# Antibody Fv variants against a Paenibacillus EsaB/YukD family protein

Target, an EsaB/YukD family protein from Paenibacillus (possibly a single domain): MEYVMVTLKAGTVEADLKLPSEIPVSELLEMLEEPLALKKPQRRRLQAEPLGRILESARSLEEEGVSHGALLTLIGEE

Starting Fv: VH: QVQLVQSGAEVKKPGASVKVSCKAFGYNFLRKIVHWVRQAPGQGLEWVGWIFPFIDFTNYAQKFQGRVTMTRDTSISTAYMELSRLRSDDTAVYYCARSIRGNWAFPIWGQGTMVTVSS VL: DIQMTQSPSSVSASVGDRVTIACRASESIGDDLNWYQQRPGKAPQLLIYAASTLHSGVPSRFSGSGSGTDFTLTINSLQPEDFATYYCQQDYGGTVTFGGGTKLEIK

Predicted structure:
Amino acid sequence: MEYVMVTLKAGTVEADLKLPSEIPVSELLEMLEEPLALKKPQRRRLQAEPLGRILESARSLEEEGVSHGALLTLIGEE
Amino acid sequence: QVQLVQSGAEVKKPGASVKVSCKAFGYNFLRKIVHWVRQAPGQGLEWVGWIFPFIDFTNYAQKFQGRVTMTRDTSISTAYMELSRLRSDDTAVYYCARSIRGNWAFPIWGQGTMVTVSS
Amino acid sequence: DIQMTQSPSSVSASVGDRVTIACRASESIGDDLNWYQQRPGKAPQLLIYAASTLHSGVPSRFSGSGSGTDFTLTINSLQPEDFATYYCQQDYGGTVTFGGGTKLEIK
Repeated sequence: MEYVMVTLKAGTVEADLKLPSEIPVSELLEMLEEPLALKKPQRRRLQAEPLGRILESARSLEEEGVSHGALLTLIGEE
Repeated sequence: QVQLVQSGAEVKKPGASVKVSCKAFGYNFLRKIVHWVRQAPGQGLEWVGWIFPFIDFTNYAQKFQGRVTMTRDTSISTAYMELSRLRSDDTAVYYCARSIRGNWAFPIWGQGTMVTVSS
Repeated sequence: DIQMTQSPSSVSASVGDRVTIACRASESIGDDLNWYQQRPGKAPQLLIYAASTLHSGVPSRFSGSGSGTDFTLTINSLQPEDFATYYCQQDYGGTVTFGGGTKLEIK
């Protein structure tokens, strides 16, 4: 489907990525488990700028209004 | 059975490029990162980088930034590593390897591809 | 980058001996350390991951220990098939670094 161009910040990783915009954030984090070595991806959340809020796990990046050029920061406990 | 099968040996001149392939069998190619590791004759192992096949997400060792490009063709479950501006100290066996879940230990390795760079 | 220092670079031993190989990280890596065996002309084979977890099918005479910066691979009761080169490898923080290797030779 569609993609959004974002900067992902996760621990030591900071990368410009094309992420699927129409899948739930929870599924997106499960997809990213492997390259980010996430132990408990269901416990992690994404914080978005400039939106200034933590994204709802059941909603997609598109539904949450994440625009191209957004910064997504991986937060939460491992 | 899980298996990685690499392309055959290559002989190149300095300044050329080489593209090594790594075909995956027996697992979901999209869901696992593919690492590339090289070994010069008589030397140790050196990590080159990885690609995550589901999206265009790569990470290269600093030494190879600007000379290496990793790509994939998801329709044939194949990862590629291309190294440009070759020099004699790029002579090595190049391996692809697959990690385990939640850890970047490598239980599965390709058979290796010898790349020889000589004038 | 996290540097991995292996010692010794080579060791001579006899069948039945107990051998230890050390690996030191330049900074703390928790338990993000893996061990490999490599026979001449072959790809490396995973022995141990997460510092101490034995990979499936690996004989119990192999064991790993350590955390933080100092790690040890131990081979109890050395067998003829154990003469090979051994590598440690860190997987902390999104990068991978291997140690320089330890060649285990028959005495």

Binder residues are marked HC (heavy chain) or LC (light chain) and numbered sequentially along each chain. The structures and effects on binding described here are computed, so they are presumably sensible estimates, but none has been measured.

The site centres on a helical stretch of the target from M31 to L36. In the starting design, HC F52, F54 and I55 gather around target M31, while HC I33, W50, F52, F57 and W104 surround target P35. HC F57 also reaches target L17 and L36. Target E34 forms hydrogen bonds with HC S99, with the backbone of HC I33 and, through its own backbone, with HC W104. HC R101 makes a salt bridge with target E33, and the LC G93 backbone hydrogen-bonds to target T12.

Each trial is compared with the parent sequence, meaning the best design up to that point.

## 1. HC F54T and HC G102E

With HC F54T and HC G102E together, predicted binding is weaker. In the parent sequence, HC F54 in CDR-H2 rests against target M31, and HC G102 in CDR-H3 grazes target E34. The variant cannot be placed reliably on the target. Losing an aromatic contact or bringing two negative charges together could each be costly, but their effects cannot be separated here.

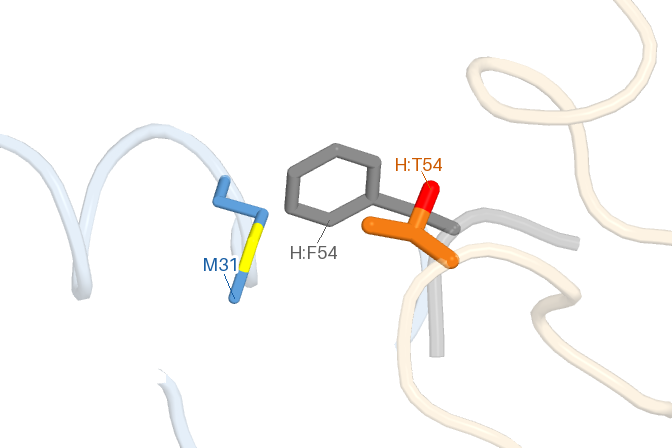
HC F54T beside target M31, with the old side chain in gray, the new one in orange and the target in blue. Dashes in these pictures mark polar contacts in a single prediction; the text counts only contacts that most of the models share.

## 2. HC I55L

The substitution HC I55L is predicted to be harmful. The isoleucine, in CDR-H2, contacts target M31, whereas the leucine variant has no dependable modelled position. Since the two side chains are similar in size and hydrophobicity, the position of the branch may matter.

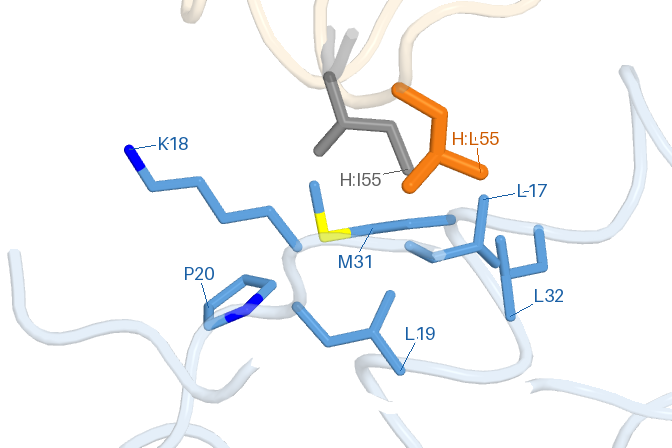
HC I55L with target L17, K18, L19, P20, M31 and L32.

## 3. HC I33L

Predicted affinity rises with HC I33L, which joins the parent sequence. Both side chains at this CDR-H1 position lie against target E34 and P35, and the backbone hydrogen bond to E34 drops out with leucine. The contacts do not explain the gain, though leucine may fit this surface more comfortably.

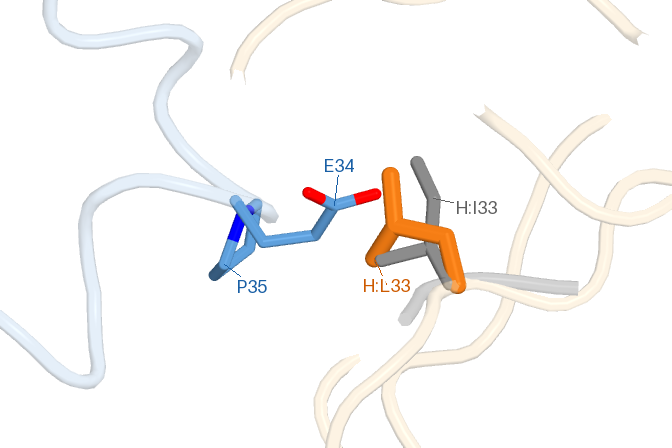
HC I33L next to target E34 and P35.

## 4. HC R31H

HC R31H is expected to give a much weaker binder. The arginine in CDR-H1 only brushes target M31 and E34, yet with histidine the arrangement of the complex becomes uncertain. Such light contacts do not account for so large an effect.

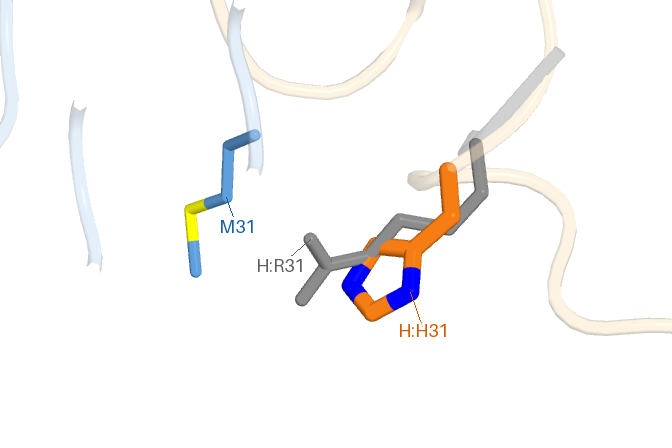
HC R31H near target M31.

## 5. HC F52I and HC F57W

When HC F52I and HC F57W are combined in CDR-H2, the modelled interface deteriorates sharply. In the parent sequence, HC F52 covers target M31 and P35, and HC F57 spans target V13, A15, L17, P35 and L36. No trustworthy placement emerges for the variant. Removing one ring while enlarging another may upset the fit to this hydrophobic patch, but this trial cannot assign blame to either.

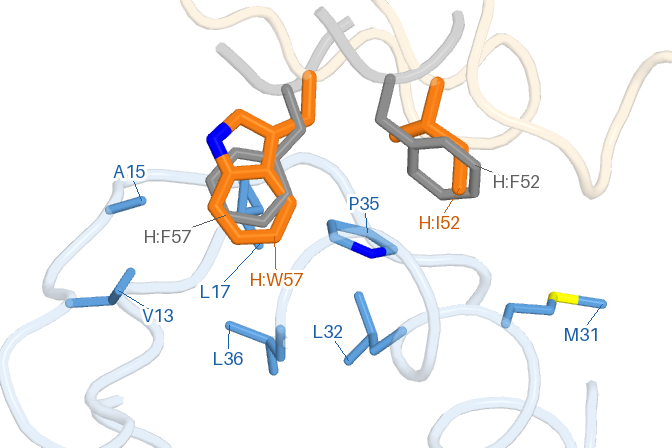
HC F52I and HC F57W with target V13, A15, L17, M31, L32, P35 and L36.

## 6. HC R31Y

Predicted affinity falls with HC R31Y. Tyrosine settles against target M31, which arginine only skims, while HC I55 loses its contact with that methionine. Closer contact at this position is evidently not enough, and arginine's charge or flexibility may be worth more.

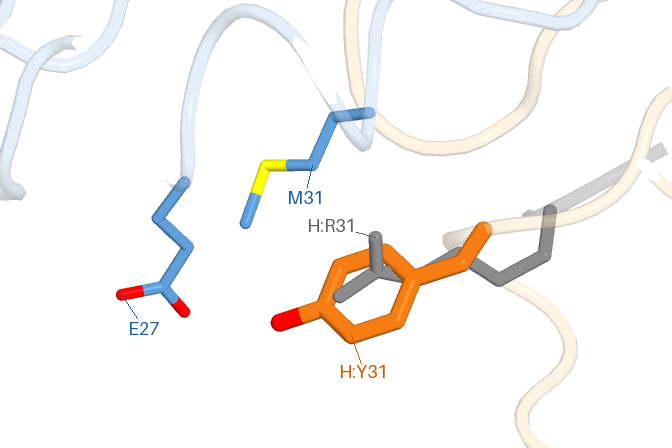
HC R31Y with target E27 and M31.

## 7. HC S99A

The modelled interface improves with HC S99A, and the substitution is carried forward. Serine in CDR-H3 hydrogen-bonds to target E34, whereas alanine hardly reaches it. In exchange, E34 gains a salt bridge with HC K32 and a hydrogen bond with the HC L33 backbone, although HC I55 loses contact with target M31. Removing the hydroxyl plausibly frees the glutamate to take better partners in CDR-H1.

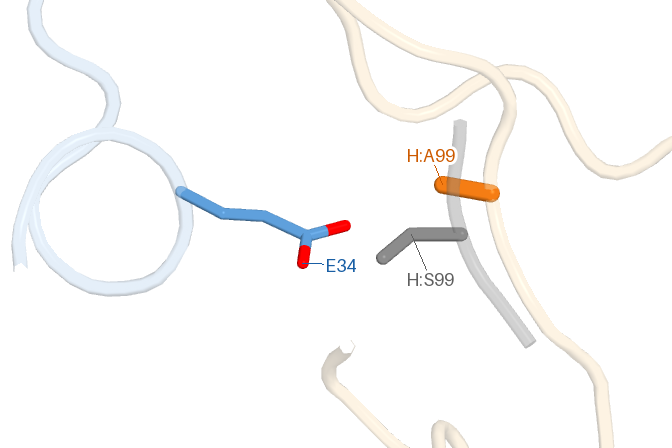
HC S99A beside target E34.

## 8. HC R31L and LC G94W

Pairing HC R31L with LC G94W makes predicted binding far weaker. In the current parent sequence, HC R31 leans on target M31, and LC G94 in CDR-L3 has no consistent contact. The variant's position on the target is unresolved. Loss of the arginine, crowding by the tryptophan or both could be responsible.

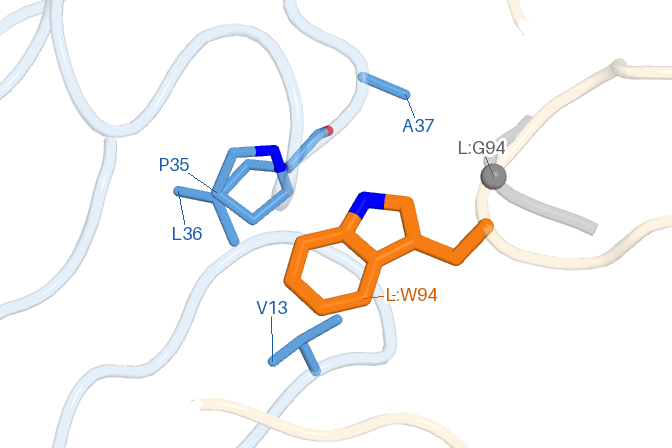
LC G94W, laid onto the parent sequence's pose, with target V13, P35, L36 and A37.

## 9. HC K32Q

HC K32Q is predicted to be very harmful. Lysine in CDR-H1 lies along target E34 and forms a salt bridge with it. Neutral glutamine makes only a glancing contact, and the hydrogen bond from the neighbouring HC L33 backbone also disappears. This suggests that a positive charge here holds the glutamate in place for both interactions.

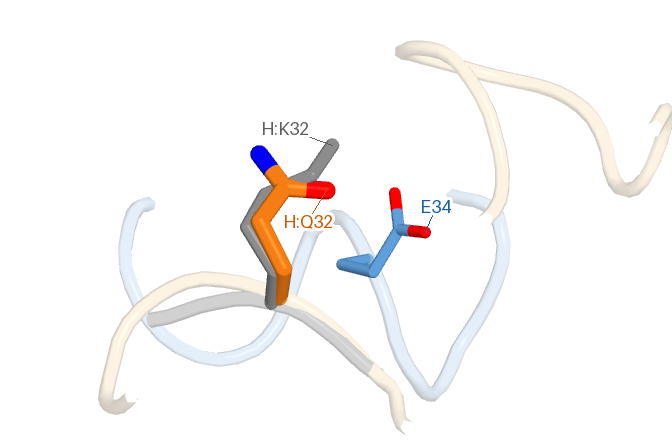
HC K32Q beside target E34.

## 10. LC D32F

With LC D32F, predicted affinity falls steeply. The aspartate in CDR-L1 has no persistent partner on the target, and phenylalanine just reaches target K39. Direct contacts explain little, but a negative charge probably suits the neighbourhood of a lysine better than a bulky nonpolar ring does.

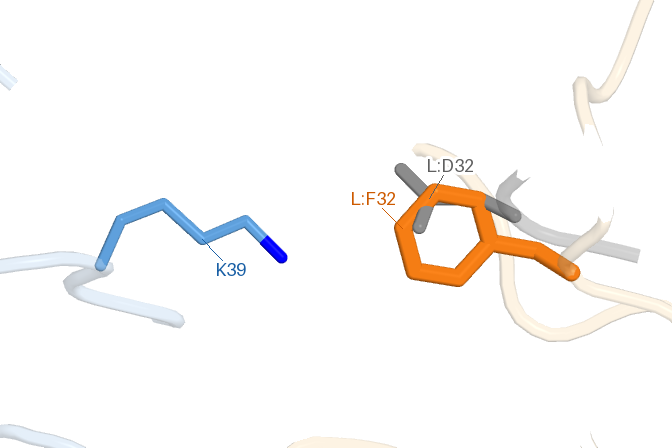
LC D32F near target K39.

## 11. HC F52Y

The HC F52Y variant is expected to be a weaker binder. Phenylalanine nestles among target M31, L32 and P35. Tyrosine keeps M31 and P35 and adds a hydrogen bond to the M31 backbone, but loses L32. The new bond may not repay the cost of fitting a hydroxyl into this hydrophobic spot.

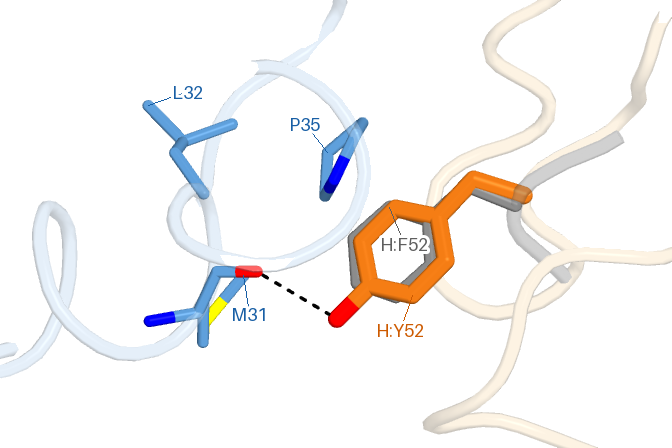
HC F52Y with target M31, L32 and P35.

## 12. HC K32R and HC F57W

Together, HC K32R and HC F57W make predicted binding stronger, and both enter the parent sequence. Arginine preserves the salt bridge with target E34. Tryptophan keeps phenylalanine's contacts with target A15, L17, P35 and L36 and extends to V13 and L32.

Broader hydrophobic coverage is a plausible cause, though neither substitution is tested alone. HC F57W also appears in trial 5, so the loss there more likely comes from HC F52I or from that particular combination.

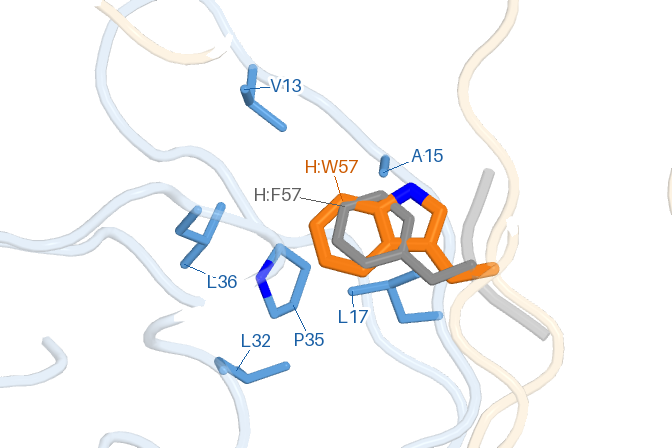
HC F57W with target V13, A15, L17, L32, P35 and L36.

## 13. HC R31Y

On the updated parent sequence, HC R31Y causes the modelled interface to deteriorate markedly. As in trial 6, tyrosine replaces arginine's faint contacts with target M31 and E34 by a firmer one with M31. The contacts do not show why the penalty is larger this time.

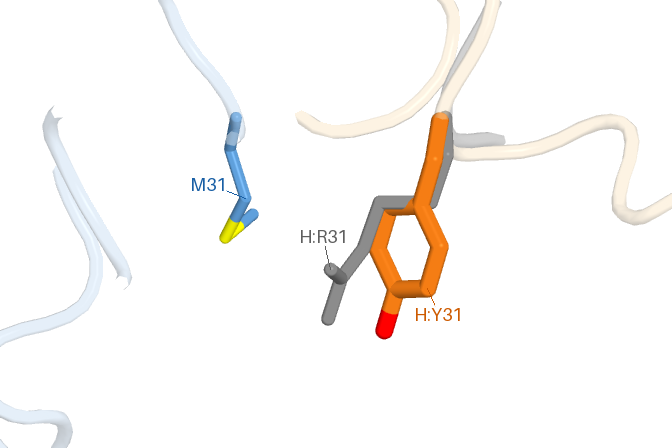
HC R31Y beside target M31.

## 14. LC G30D

LC G30D is predicted to be harmless but brings no clear gain, so it is not kept. Neither glycine nor aspartate at this CDR-L1 position makes lasting contact with the target, which fits the lack of effect.

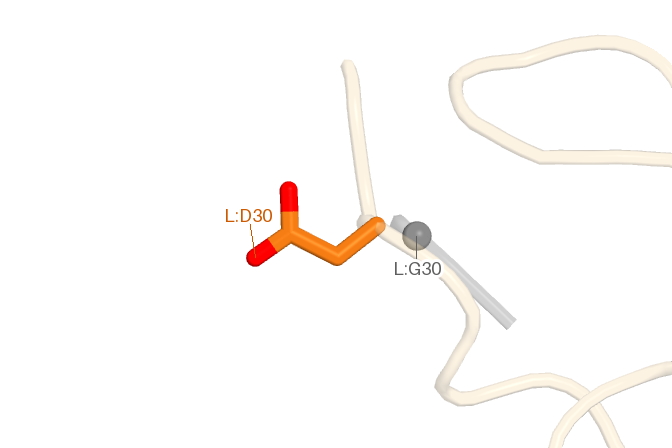
LC G30D, with no target residue close enough to be drawn.

## 15. LC G94V

Predicted affinity is essentially unchanged by LC G94V, and the parent sequence stands. Glycine lightly touches target A37, whereas valine meets target V13 and L36. The added hydrophobic contact may be offset by the cost of replacing a flexible glycine in the loop.

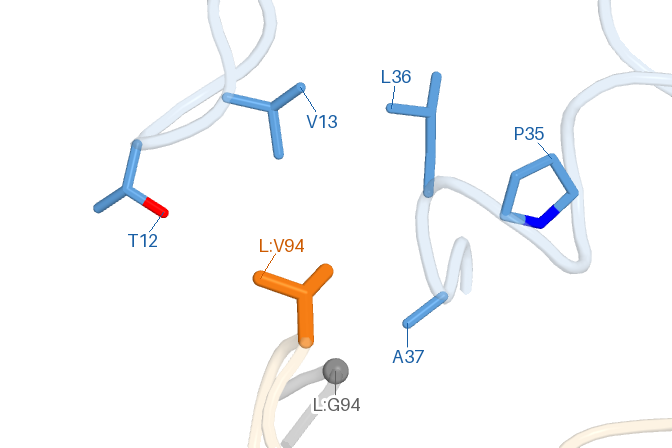
LC G94V with target T12, V13, P35, L36 and A37.

## The best design and what the target favors

Best design of the series: VH: QVQLVQSGAEVKKPGASVKVSCKAFGYNFLRRLVHWVRQAPGQGLEWVGWIFPFIDWTNYAQKFQGRVTMTRDTSISTAYMELSRLRSDDTAVYYCARAIRGNWAFPIWGQGTMVTVSS VL: DIQMTQSPSSVSASVGDRVTIACRASESIGDDLNWYQQRPGKAPQLLIYAASTLHSGVPSRFSGSGSGTDFTLTINSLQPEDFATYYCQQDYGGTVTFGGGTKLEIK

It carries HC K32R, I33L, F57W and S99A. Its interface is modelled with confidence, and it is expected to be a much stronger binder than the starting Fv.

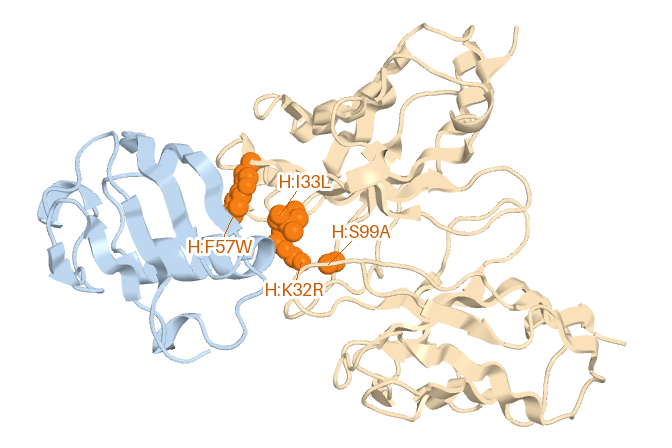
The whole final complex, with the target in pale blue, the binder in pale orange and the side chains that differ from the start as orange spheres.

The predictions favor a binder organised around target E34 and P35. For the glutamate, they prefer a positive side chain at HC 32, leucine over isoleucine at HC 33, and alanine over serine at HC 99. HC W50 and W104, which are never varied, contact the proline, and W104 also hydrogen-bonds to the target E34 backbone.

On the adjoining hydrophobic surface, they favor phenylalanine at HC 52, isoleucine at HC 55 and a large aromatic at HC 57, where tryptophan reaches from the target's strand to its helix. HC F54 covers target M1, P20 and M31 in the best design. The evidence for HC 54 and 57 comes only from paired substitutions. At the edge of the site, the predictions favor keeping HC R31 and also LC D32, which forms a salt bridge with target K39 in the final model.

The changes predicted to be worth avoiding are loss of the charge at HC 32, a ring at HC 31 or LC 32, a hydroxyl at HC 52 and leucine at HC 55. An extra contact or hydrogen bond does not by itself raise predicted affinity.